The target was pseudoazurin, a bacterial copper protein, from Pseudomonadota: MKLIKQSLSMLCLLALTTTAFAQTHEVLMKNRGAGGPMVYEPDYLAIQPGDTVKFIRKHKSHNAASIAELSPAGYPGFIGKIDEEIEVKYDKPGFYGIKCTPHYAQGMVMLIKVGDATLPDSYRTFKAPGIADKRFQDIYTRIEKQ

The starting design was a 71-residue minibinder: MVMYLKELVKEYKKNPKKYKKQDELLAKFYKKNPNAFVDIEPSGKAVYFYFDKKTGEWGQLDEKELEELLK

Computed backbone of the complex, before any changes:
Amino acid sequence: MKLIKQSLSMLCLLALTTTAFAQTHEVLMKNRGAGGPMVYEPDYLAIQPGDTVKFIRKHKSHNAASIAELSPAGYPGFIGKIDEEIEVKYDKPGFYGIKCTPHYAQGMVMLIKVGDATLPDSYRTFKAPGIADKRFQDIYTRIEKQ
Amino acid sequence: MVMYLKELVKEYKKNPKKYKKQDELLAKFYKKNPNAFVDIEPSGKAVYFYFDKKTGEWGQLDEKELEELLK
Repeated sequence: MKLIKQSLSMLCLLALTTTAFAQTHEVLMKNRGAGGPMVYEPDYLAIQPGDTVKFIRKHKSHNAASIAELSPAGYPGFIGKIDEEIEVKYDKPGFYGIKCTPHYAQGMVMLIKVGDATLPDSYRTFKAPGIADKRFQDIYTRIEKQ
Repeated sequence: MVMYLKELVKEYKKNPKKYKKQDELLAKFYKKNPNAFVDIEPSGKAVYFYFDKKTGEWGQLDEKELEELLK
């Protein structure tokens, strides 16, 4: 009787206190990683509306900046300062392409999926500069197989 | 939008009345930083990126900072 009441109270409290909090996701800015030179880690991130992405300066001389052509319509975008560990909150569902501005052609890019969204066909036809184009196409192929 | 500073200088020279101040500032900056480039937001905000040979690192300036540097 007493053990059952305590177990039931514990279960009810756990069920009543399960709340979803907005999360902060960390992305490393690196000179070299698993994907080769000039990378974000991870290079693909799926988050929920209301979550924040924090860009961590693992190595110097990197920033995070939006790619206008790989952003939802009307997104104002940002250009982070070099070496700044900026935090970006995402509220609107969609896919957001990020570049390191000085290393864009060298392929320092990533993709962020916010909420439930379908990858726009226009993203696949957009030609990013240099190595970045292949890295985005590889990301799109990866998420297509999931 | 990212472009090399050389290309931006060419565009400003096509419309000298519209871009005279910007062309003069960029010509000075380009002379010292021939591989510099600009990143431009949809809002029109421009950020200039250059390689600092003294530190071996990339630096950046907004338009206001560029004006101050070249005074």

The site on the target consisted mostly of loops, including Asn63, Ala68, the stretch from Tyr75 to Ile82, and Thr101 to His103. Beside them lay Lys99 on a strand and Tyr104 in a helix. The binder faced this surface with its β-strands. All structures and changes in binding described here came from computation, not experiment. Each variant was made from, and compared with, the best design so far, called the baseline.

## Variant 1: Ala27Lys + Glu41Leu + Gly59Lys

Binder Glu41, on strand 2, rested against target Ile79. Gly59 on strand 4 grazed target Ile82, and Ala27 in helix 2 had no lasting contact with the target. The variant ranked far higher and became the baseline, with all three mutations. Leu41 lay along target Gly77, Phe78 and Ile79, while the lysines added no contacts. A nonpolar side chain probably suited this loop better than a carboxylate, although the mutations were not separated here.

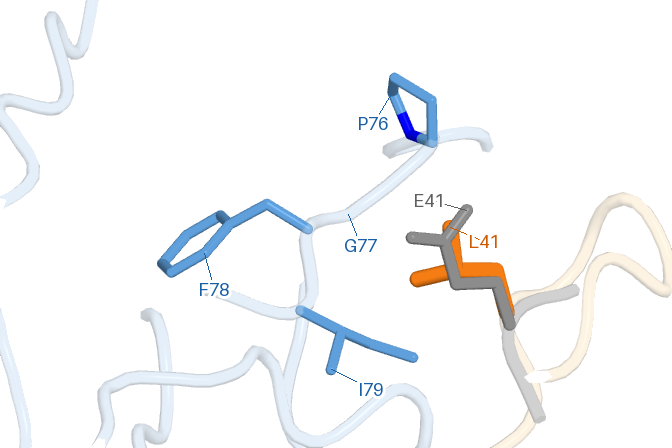
Glu41Leu beside target Pro76, Gly77, Phe78 and Ile79, with the old side chain in gray, the new one in orange and the target's residues in blue. Throughout, dashed lines are the polar contacts of just the one model drawn; the discussion ignores those that don't recur across predictions.

## Variant 2: Asp23Leu

Binder Asp23, in helix 2, made no steady contact with the target. Predicted affinity was higher with leucine, and the mutation was carried forward. Leu23 also stayed clear of the target, but binder Gln60 gained a hydrogen bond to the backbone of target Gly80. Any effect was presumably indirect, perhaps through the binder's fold.

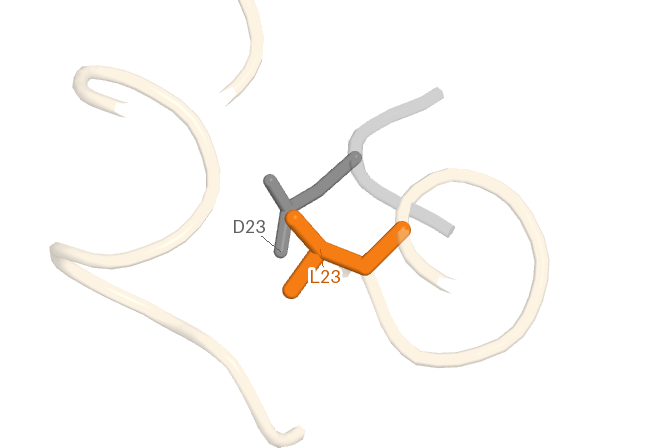
Asp23Leu, with no target residue near enough to be drawn.

## Variant 3: Asp39Glu + Leu41Met + Gln60Leu

Binder Asp39, on strand 2, formed a salt bridge with target Lys99, hydrogen-bonded to Thr101 and touched Ile79. Binder Leu41 covered target Gly77 to Ile79, and Gln60 hydrogen-bonded to the backbone of target Gly80 and Ile82. The combination was predicted to be strongly deleterious. The binder could no longer be placed reliably on the target. Glutamate kept the charge but lengthened the side chain, and leucine could not replace glutamine's hydrogen bonds; any of the mutations might have contributed.

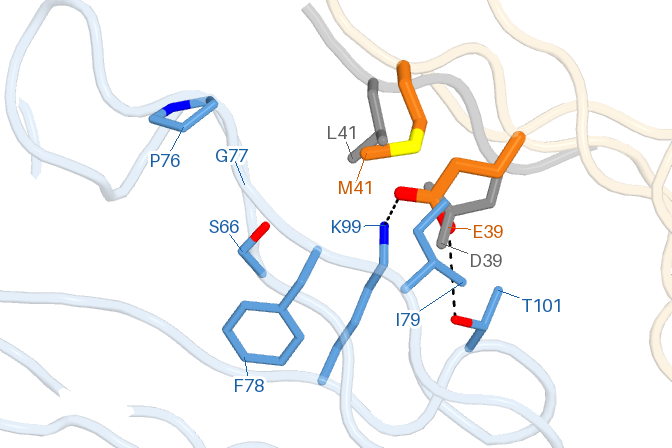
Asp39Glu and Leu41Met, with target residues including Phe78, Ile79, Lys99 and Thr101.

## Variant 4: Lys59Gly

Binder Lys59 only brushed target Ile82, and this mutation restored the starting residue. The variant ranked about level with the baseline, which kept its lysine. Gly59 brushed Ile82 too, and binder Trp58 picked up a contact with it. The earlier gain therefore probably came from Glu41Leu, Ala27Lys or both, with Leu41 the likelier source given its contacts.

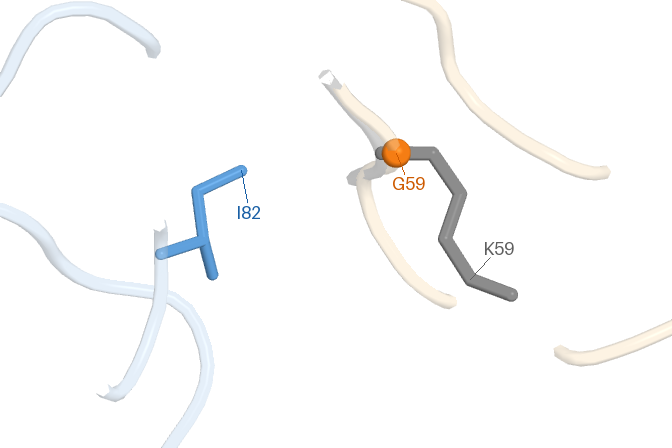
Lys59Gly next to target Ile82.

## Variant 5: Asp39Gly

This mutation removed the binder side chain that linked target Lys99 and Thr101 and leaned on Ile79. It was predicted to weaken binding greatly. No dependable model of the complex emerged. Glycine could supply neither the salt bridge nor the side-chain hydrogen bond, and may also have loosened the strand.

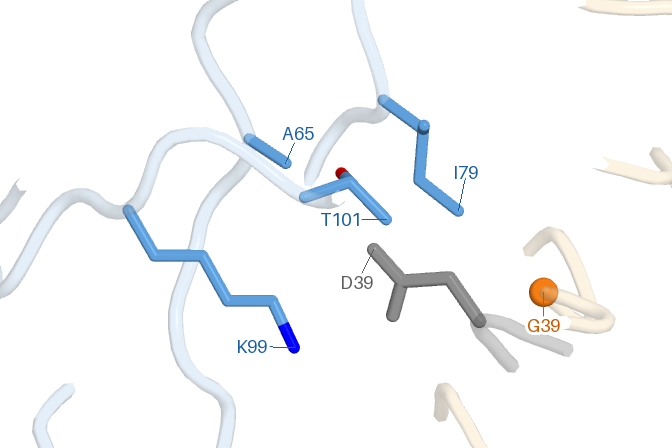
Asp39Gly with target Ala65, Ile79, Lys99 and Thr101.

## Variant 6: Gln60Ile

Binder Gln60, on strand 4, lay against target Lys81 and Ile82 while hydrogen-bonding to the backbone of Gly80 and Ile82. With isoleucine, the design ranked far lower. Ile60 still touched Lys81 and Ile82, but the hydrogen bonds were gone. The exposed backbone of this loop apparently needed a polar partner.

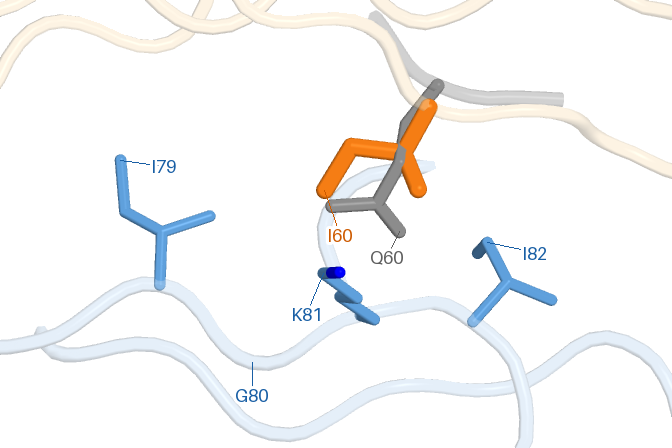
Gln60Ile beside target Ile79, Gly80, Lys81 and Ile82.

## Variant 7: Asp39Met + Leu41Val + Pro42Met

In the baseline, binder Asp39 engaged target Lys99 and Thr101, Leu41 covered Gly77 to Ile79, and the loop residue Pro42 sat against Pro76. Predicted affinity was much lower for this variant, and its position on the target was uncertain. Losing the carboxylate at 39 may have been enough, as the glycine variant suggested, but the other mutations could have added to the loss.

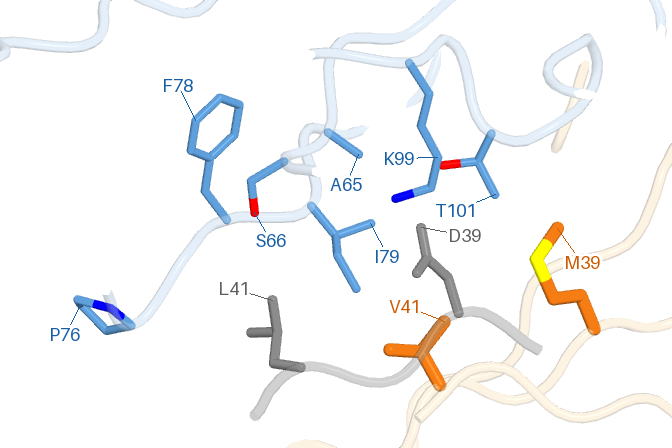
Asp39Met and Leu41Val laid onto the earlier design's pose, with target residues including Pro76, Phe78, Ile79, Lys99 and Thr101.

## Variant 8: Phe29Met

Binder Phe29 belonged to helix 2 and had no persistent contact with the target. Methionine proved superior by the score and joined the baseline. Met29 made no steady contact either, and binder Pro42 eased away from target Pro76. The contacts did not explain the improvement.

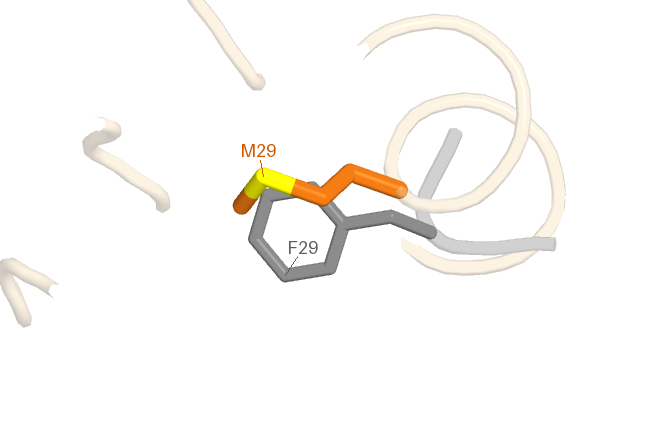
Phe29Met, with no target residue within drawing range.

## Variant 9: Phe37Ile + Leu41Asp + Gln60Met

Binder Phe37, on strand 2, rested on target Thr101, while Leu41 and Gln60 held the loop from target Gly77 to Ile82. Together the mutations were predicted to weaken binding sharply. Ile37 kept the Thr101 contact, but Asp41 reached only Ile79, and Met60 touched Gly80 to Ile82 without hydrogen bonds. Binder Val2 gained contacts with target Thr101 and Tyr104, and binder Glu57 approached the like-charged target Asp83. A weaker hold on the loop was a plausible cause, though no single mutation could be blamed.

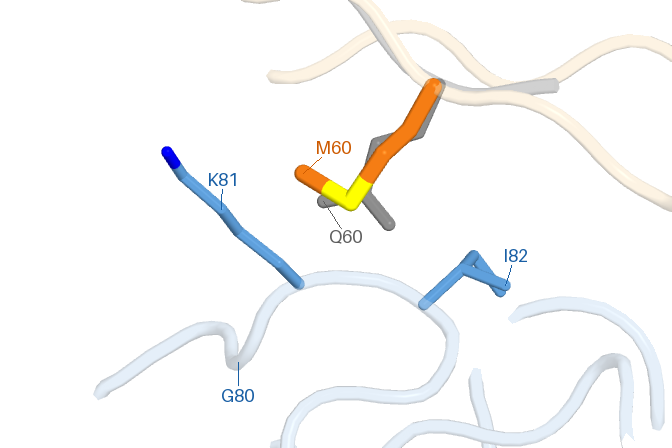
Gln60Met with target Gly80, Lys81 and Ile82.

## Variant 10: Leu41Thr + Val47Tyr + Gln60Leu

Binder Leu41 and Val47, the latter on strand 3, both touched target Ile79, and Gln60 bonded to the nearby target backbone. This variant was far inferior by the score. Thr41 and Tyr47 preserved their predecessors' contacts, and binder Pro42 and Ser43 met target Pro76, Ser43 through a backbone hydrogen bond. Leu60, however, only skimmed the target. The additions apparently did not offset the loss of glutamine's bonds or the other changes.

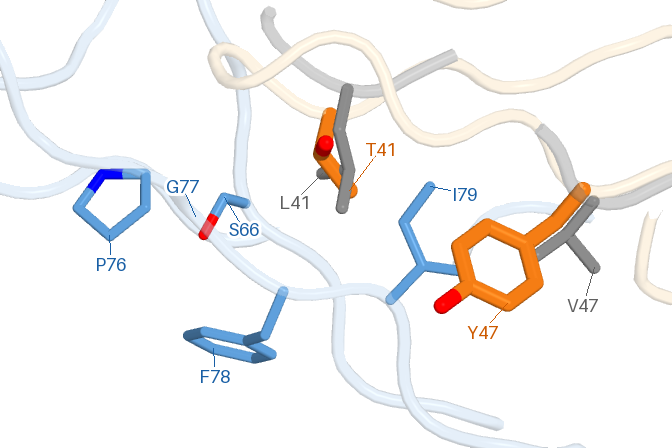
Leu41Thr and Val47Tyr with target Ser66 and Pro76 to Ile79.

## Variant 11: Met1Lys + Phe37Met + Pro42Phe

Binder Met1 grazed target Glu69, Phe37 lay on Thr101, and Pro42 lightly touched Ala68, Tyr75 and Pro76. The variant ranked lower. Lys1 formed no steady contact, Met37 reached both Thr101 and Pro102, and Phe42 settled on Ala68. Binder Trp58 gained a hydrogen bond with target Ser61, but Gln60 lost its bond to target Gly80, and Glu57 neared target Asp83. These mixed changes pointed to no single cause.

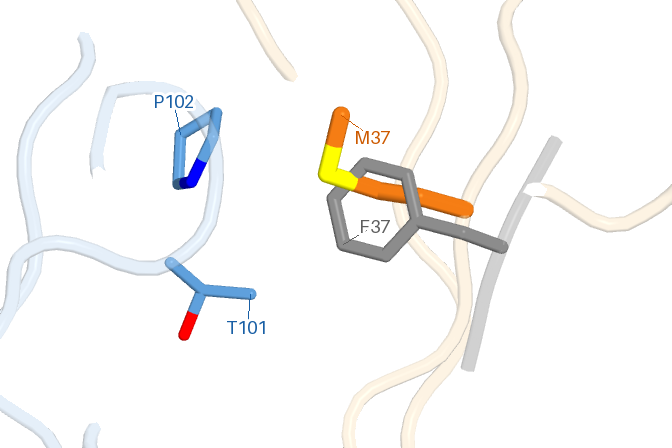
Phe37Met against target Thr101 and Pro102.

## Variant 12: Pro42Gln

Binder Pro42, just beyond strand 2, made only glancing contact with target Ala68, Tyr75 and Pro76. Glutamine was predicted to be highly deleterious. Gln42 rested on Ala68, so loss of contact was an unlikely explanation. Proline restricts the backbone, and it may have held the binder's loop, and the adjacent Leu41, in a suitable shape.

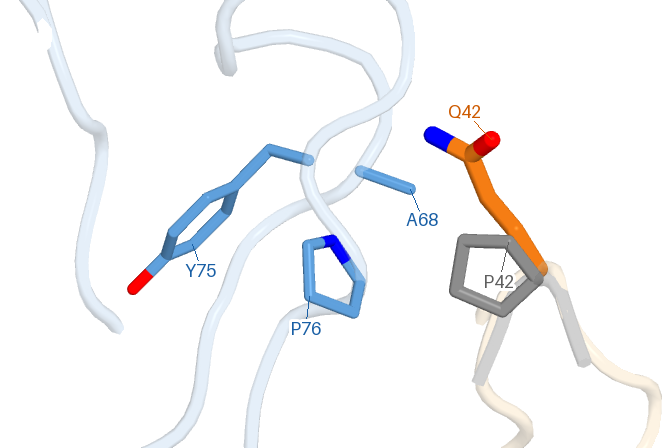
Pro42Gln near target Ala68, Tyr75 and Pro76.

## Variant 13: Asp39Leu

Leucine replaced binder Asp39, the partner of target Lys99 and Thr101 and a neighbor of Ile79. Predicted affinity fell steeply, and the binder had no reliable placement. Leucine resembles aspartate in shape but is nonpolar, so filling the space did not appear sufficient. The carboxylate itself was probably what mattered.

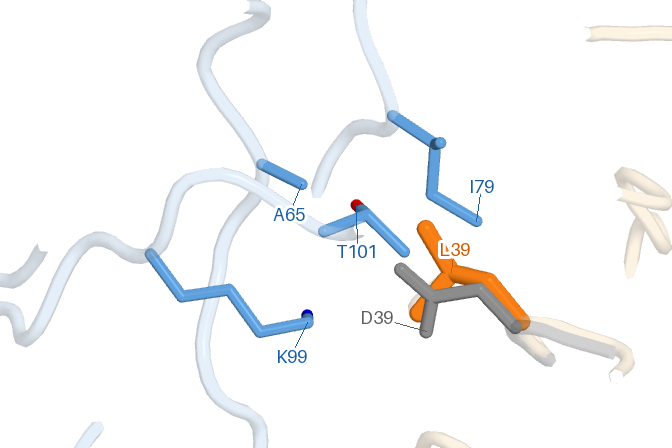
Asp39Leu laid onto the earlier design's pose, with target Ala65, Ile79, Lys99 and Thr101.

## Variant 14: Leu41Ile

Binder Leu41, lying along target Gly77, Phe78 and Ile79, was exchanged for its isomer. The result ranked far below the baseline. Ile41 touched the same residues, although binder Gln60 lost its hydrogen bond to target Gly80. Isoleucine branches closer to the backbone and may have fitted the loop less well, but the contacts did not account for so large a drop.

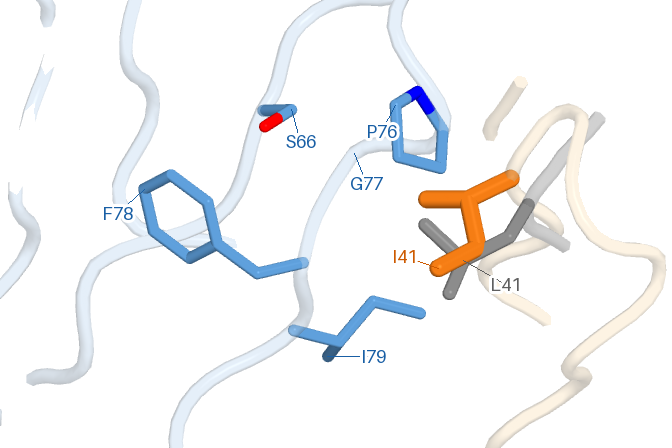
Leu41Ile with target Ser66, Pro76, Gly77, Phe78 and Ile79.

## Variant 15: Ile40Phe + Pro42Ile + Phe49Met

Binder Phe49, on strand 3, spanned target Ile79, Ile82, Thr101 and Pro102. Binder Ile40 just reached Ile79, and Pro42 skimmed Ala68, Tyr75 and Pro76. By the score, the combination was greatly inferior. Phe40 remained peripheral, Ile42 lay on Ala68 and Pro76, and Met49 kept its predecessor's contacts except Ile79. Losing either the proline or the broad aromatic ring could have been costly.

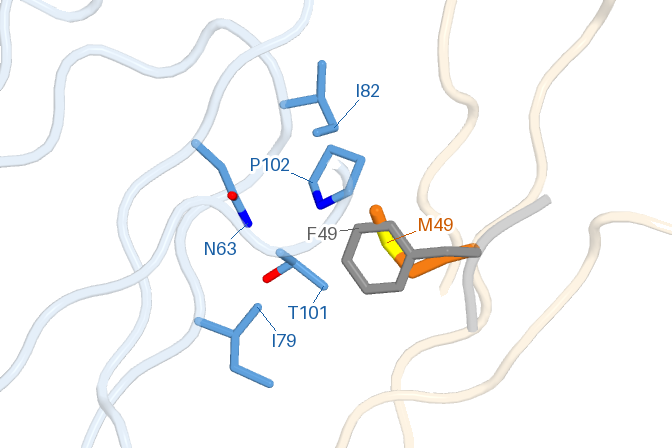
Phe49Met among target Asn63, Ile79, Ile82, Thr101 and Pro102.

## Variant 16: Phe49Tyr

This mutation added a hydroxyl to the binder ring that lay across target Ile79, Ile82, Thr101 and Pro102. It was predicted to be neutral and was not adopted. Tyr49 hydrogen-bonded to target Asn63 and gave up the Ile79 contact while keeping the rest. The polar gain and nonpolar loss may have roughly canceled.

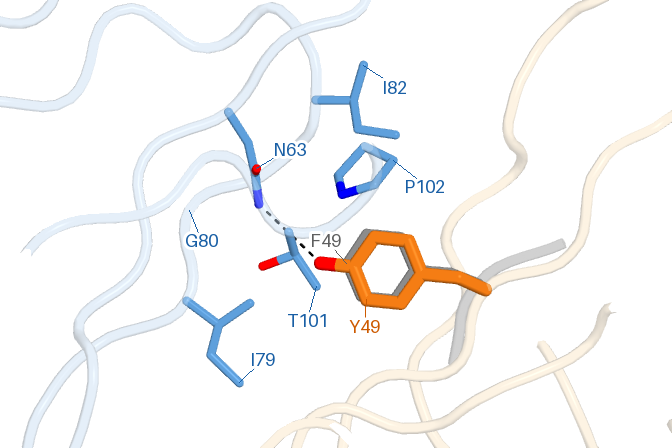
Phe49Tyr with target residues including Asn63, Ile79, Ile82, Thr101 and Pro102.

## Variant 17: Gln60Met

Binder Gln60, hydrogen-bonded to the backbone of target Gly80 and Ile82, was now changed to methionine on its own. Binding was predicted to be much weaker. Met60 lay against Gly80, Lys81 and Ile82 without those bonds, and binder Pro42 returned to target Pro76. Since this flexible side chain shared isoleucine's large loss, the missing amide was a likelier cause than shape.

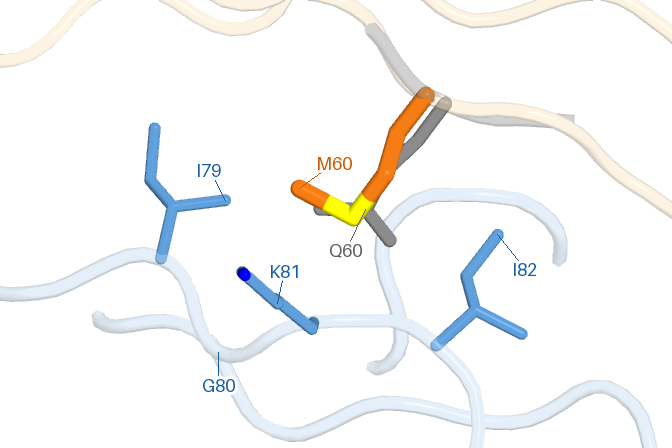
Gln60Met alongside target Ile79 to Ile82.

## Variant 18: Phe37Val

Binder Phe37 rested on target Thr101. With valine there, predicted affinity was essentially unchanged, and the baseline was retained. Val37 only grazed Thr101, while binder Val2 gained contacts with target Thr101 and Tyr104, perhaps compensating. Binder Glu57 approached target Asp83, and Gln60 lost its bond to target Gly80, suggesting that neither change was necessarily costly.

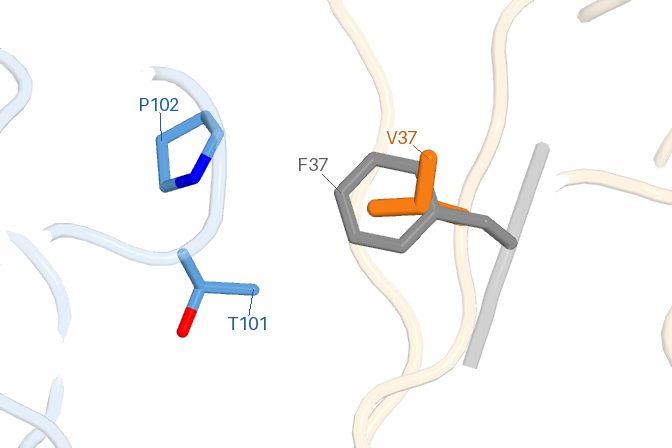
Phe37Val near target Thr101 and Pro102.

## The best design and its interface

The best design was variant 8, which carried Asp23Leu + Ala27Lys + Phe29Met + Glu41Leu + Gly59Lys: MVMYLKELVKEYKKNPKKYKKQLELLKKMYKKNPNAFVDILPSGKAVYFYFDKKTGEWKQLDEKELEELLK

It ranked far higher than the starting design, and its interface was predicted with confidence.

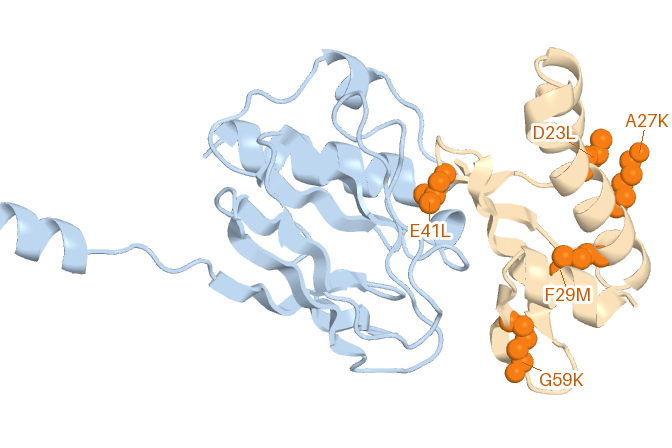
The final complex, with the target in pale blue, the binder in pale orange and side chains that differ from the start as orange spheres.

The predictions favored a binder with polar anchors on either side of a nonpolar patch. Aspartate at binder position 39 paired with target Lys99 and Thr101, and glutamine at 60 bonded to the target backbone, most consistently at Ile82. Around target Ile79, the preferred binder residues were leucine at 41, along Gly77 to Ile79, and an aromatic ring at 49, either phenylalanine or tyrosine, reaching Ile82, Thr101 and Pro102. Proline was favored at 42 despite its light contact.

Binder Val2, Val47 and Trp58 completed the interface but were never varied alone, while position 37 tolerated valine and position 59 tolerated glycine. Leu23 and Met29 improved the ranking without steady target contact. The predictions argued against removing the carboxylate at 39, placing a nonpolar residue at 60, replacing Pro42, or treating isoleucine as interchangeable with leucine at 41.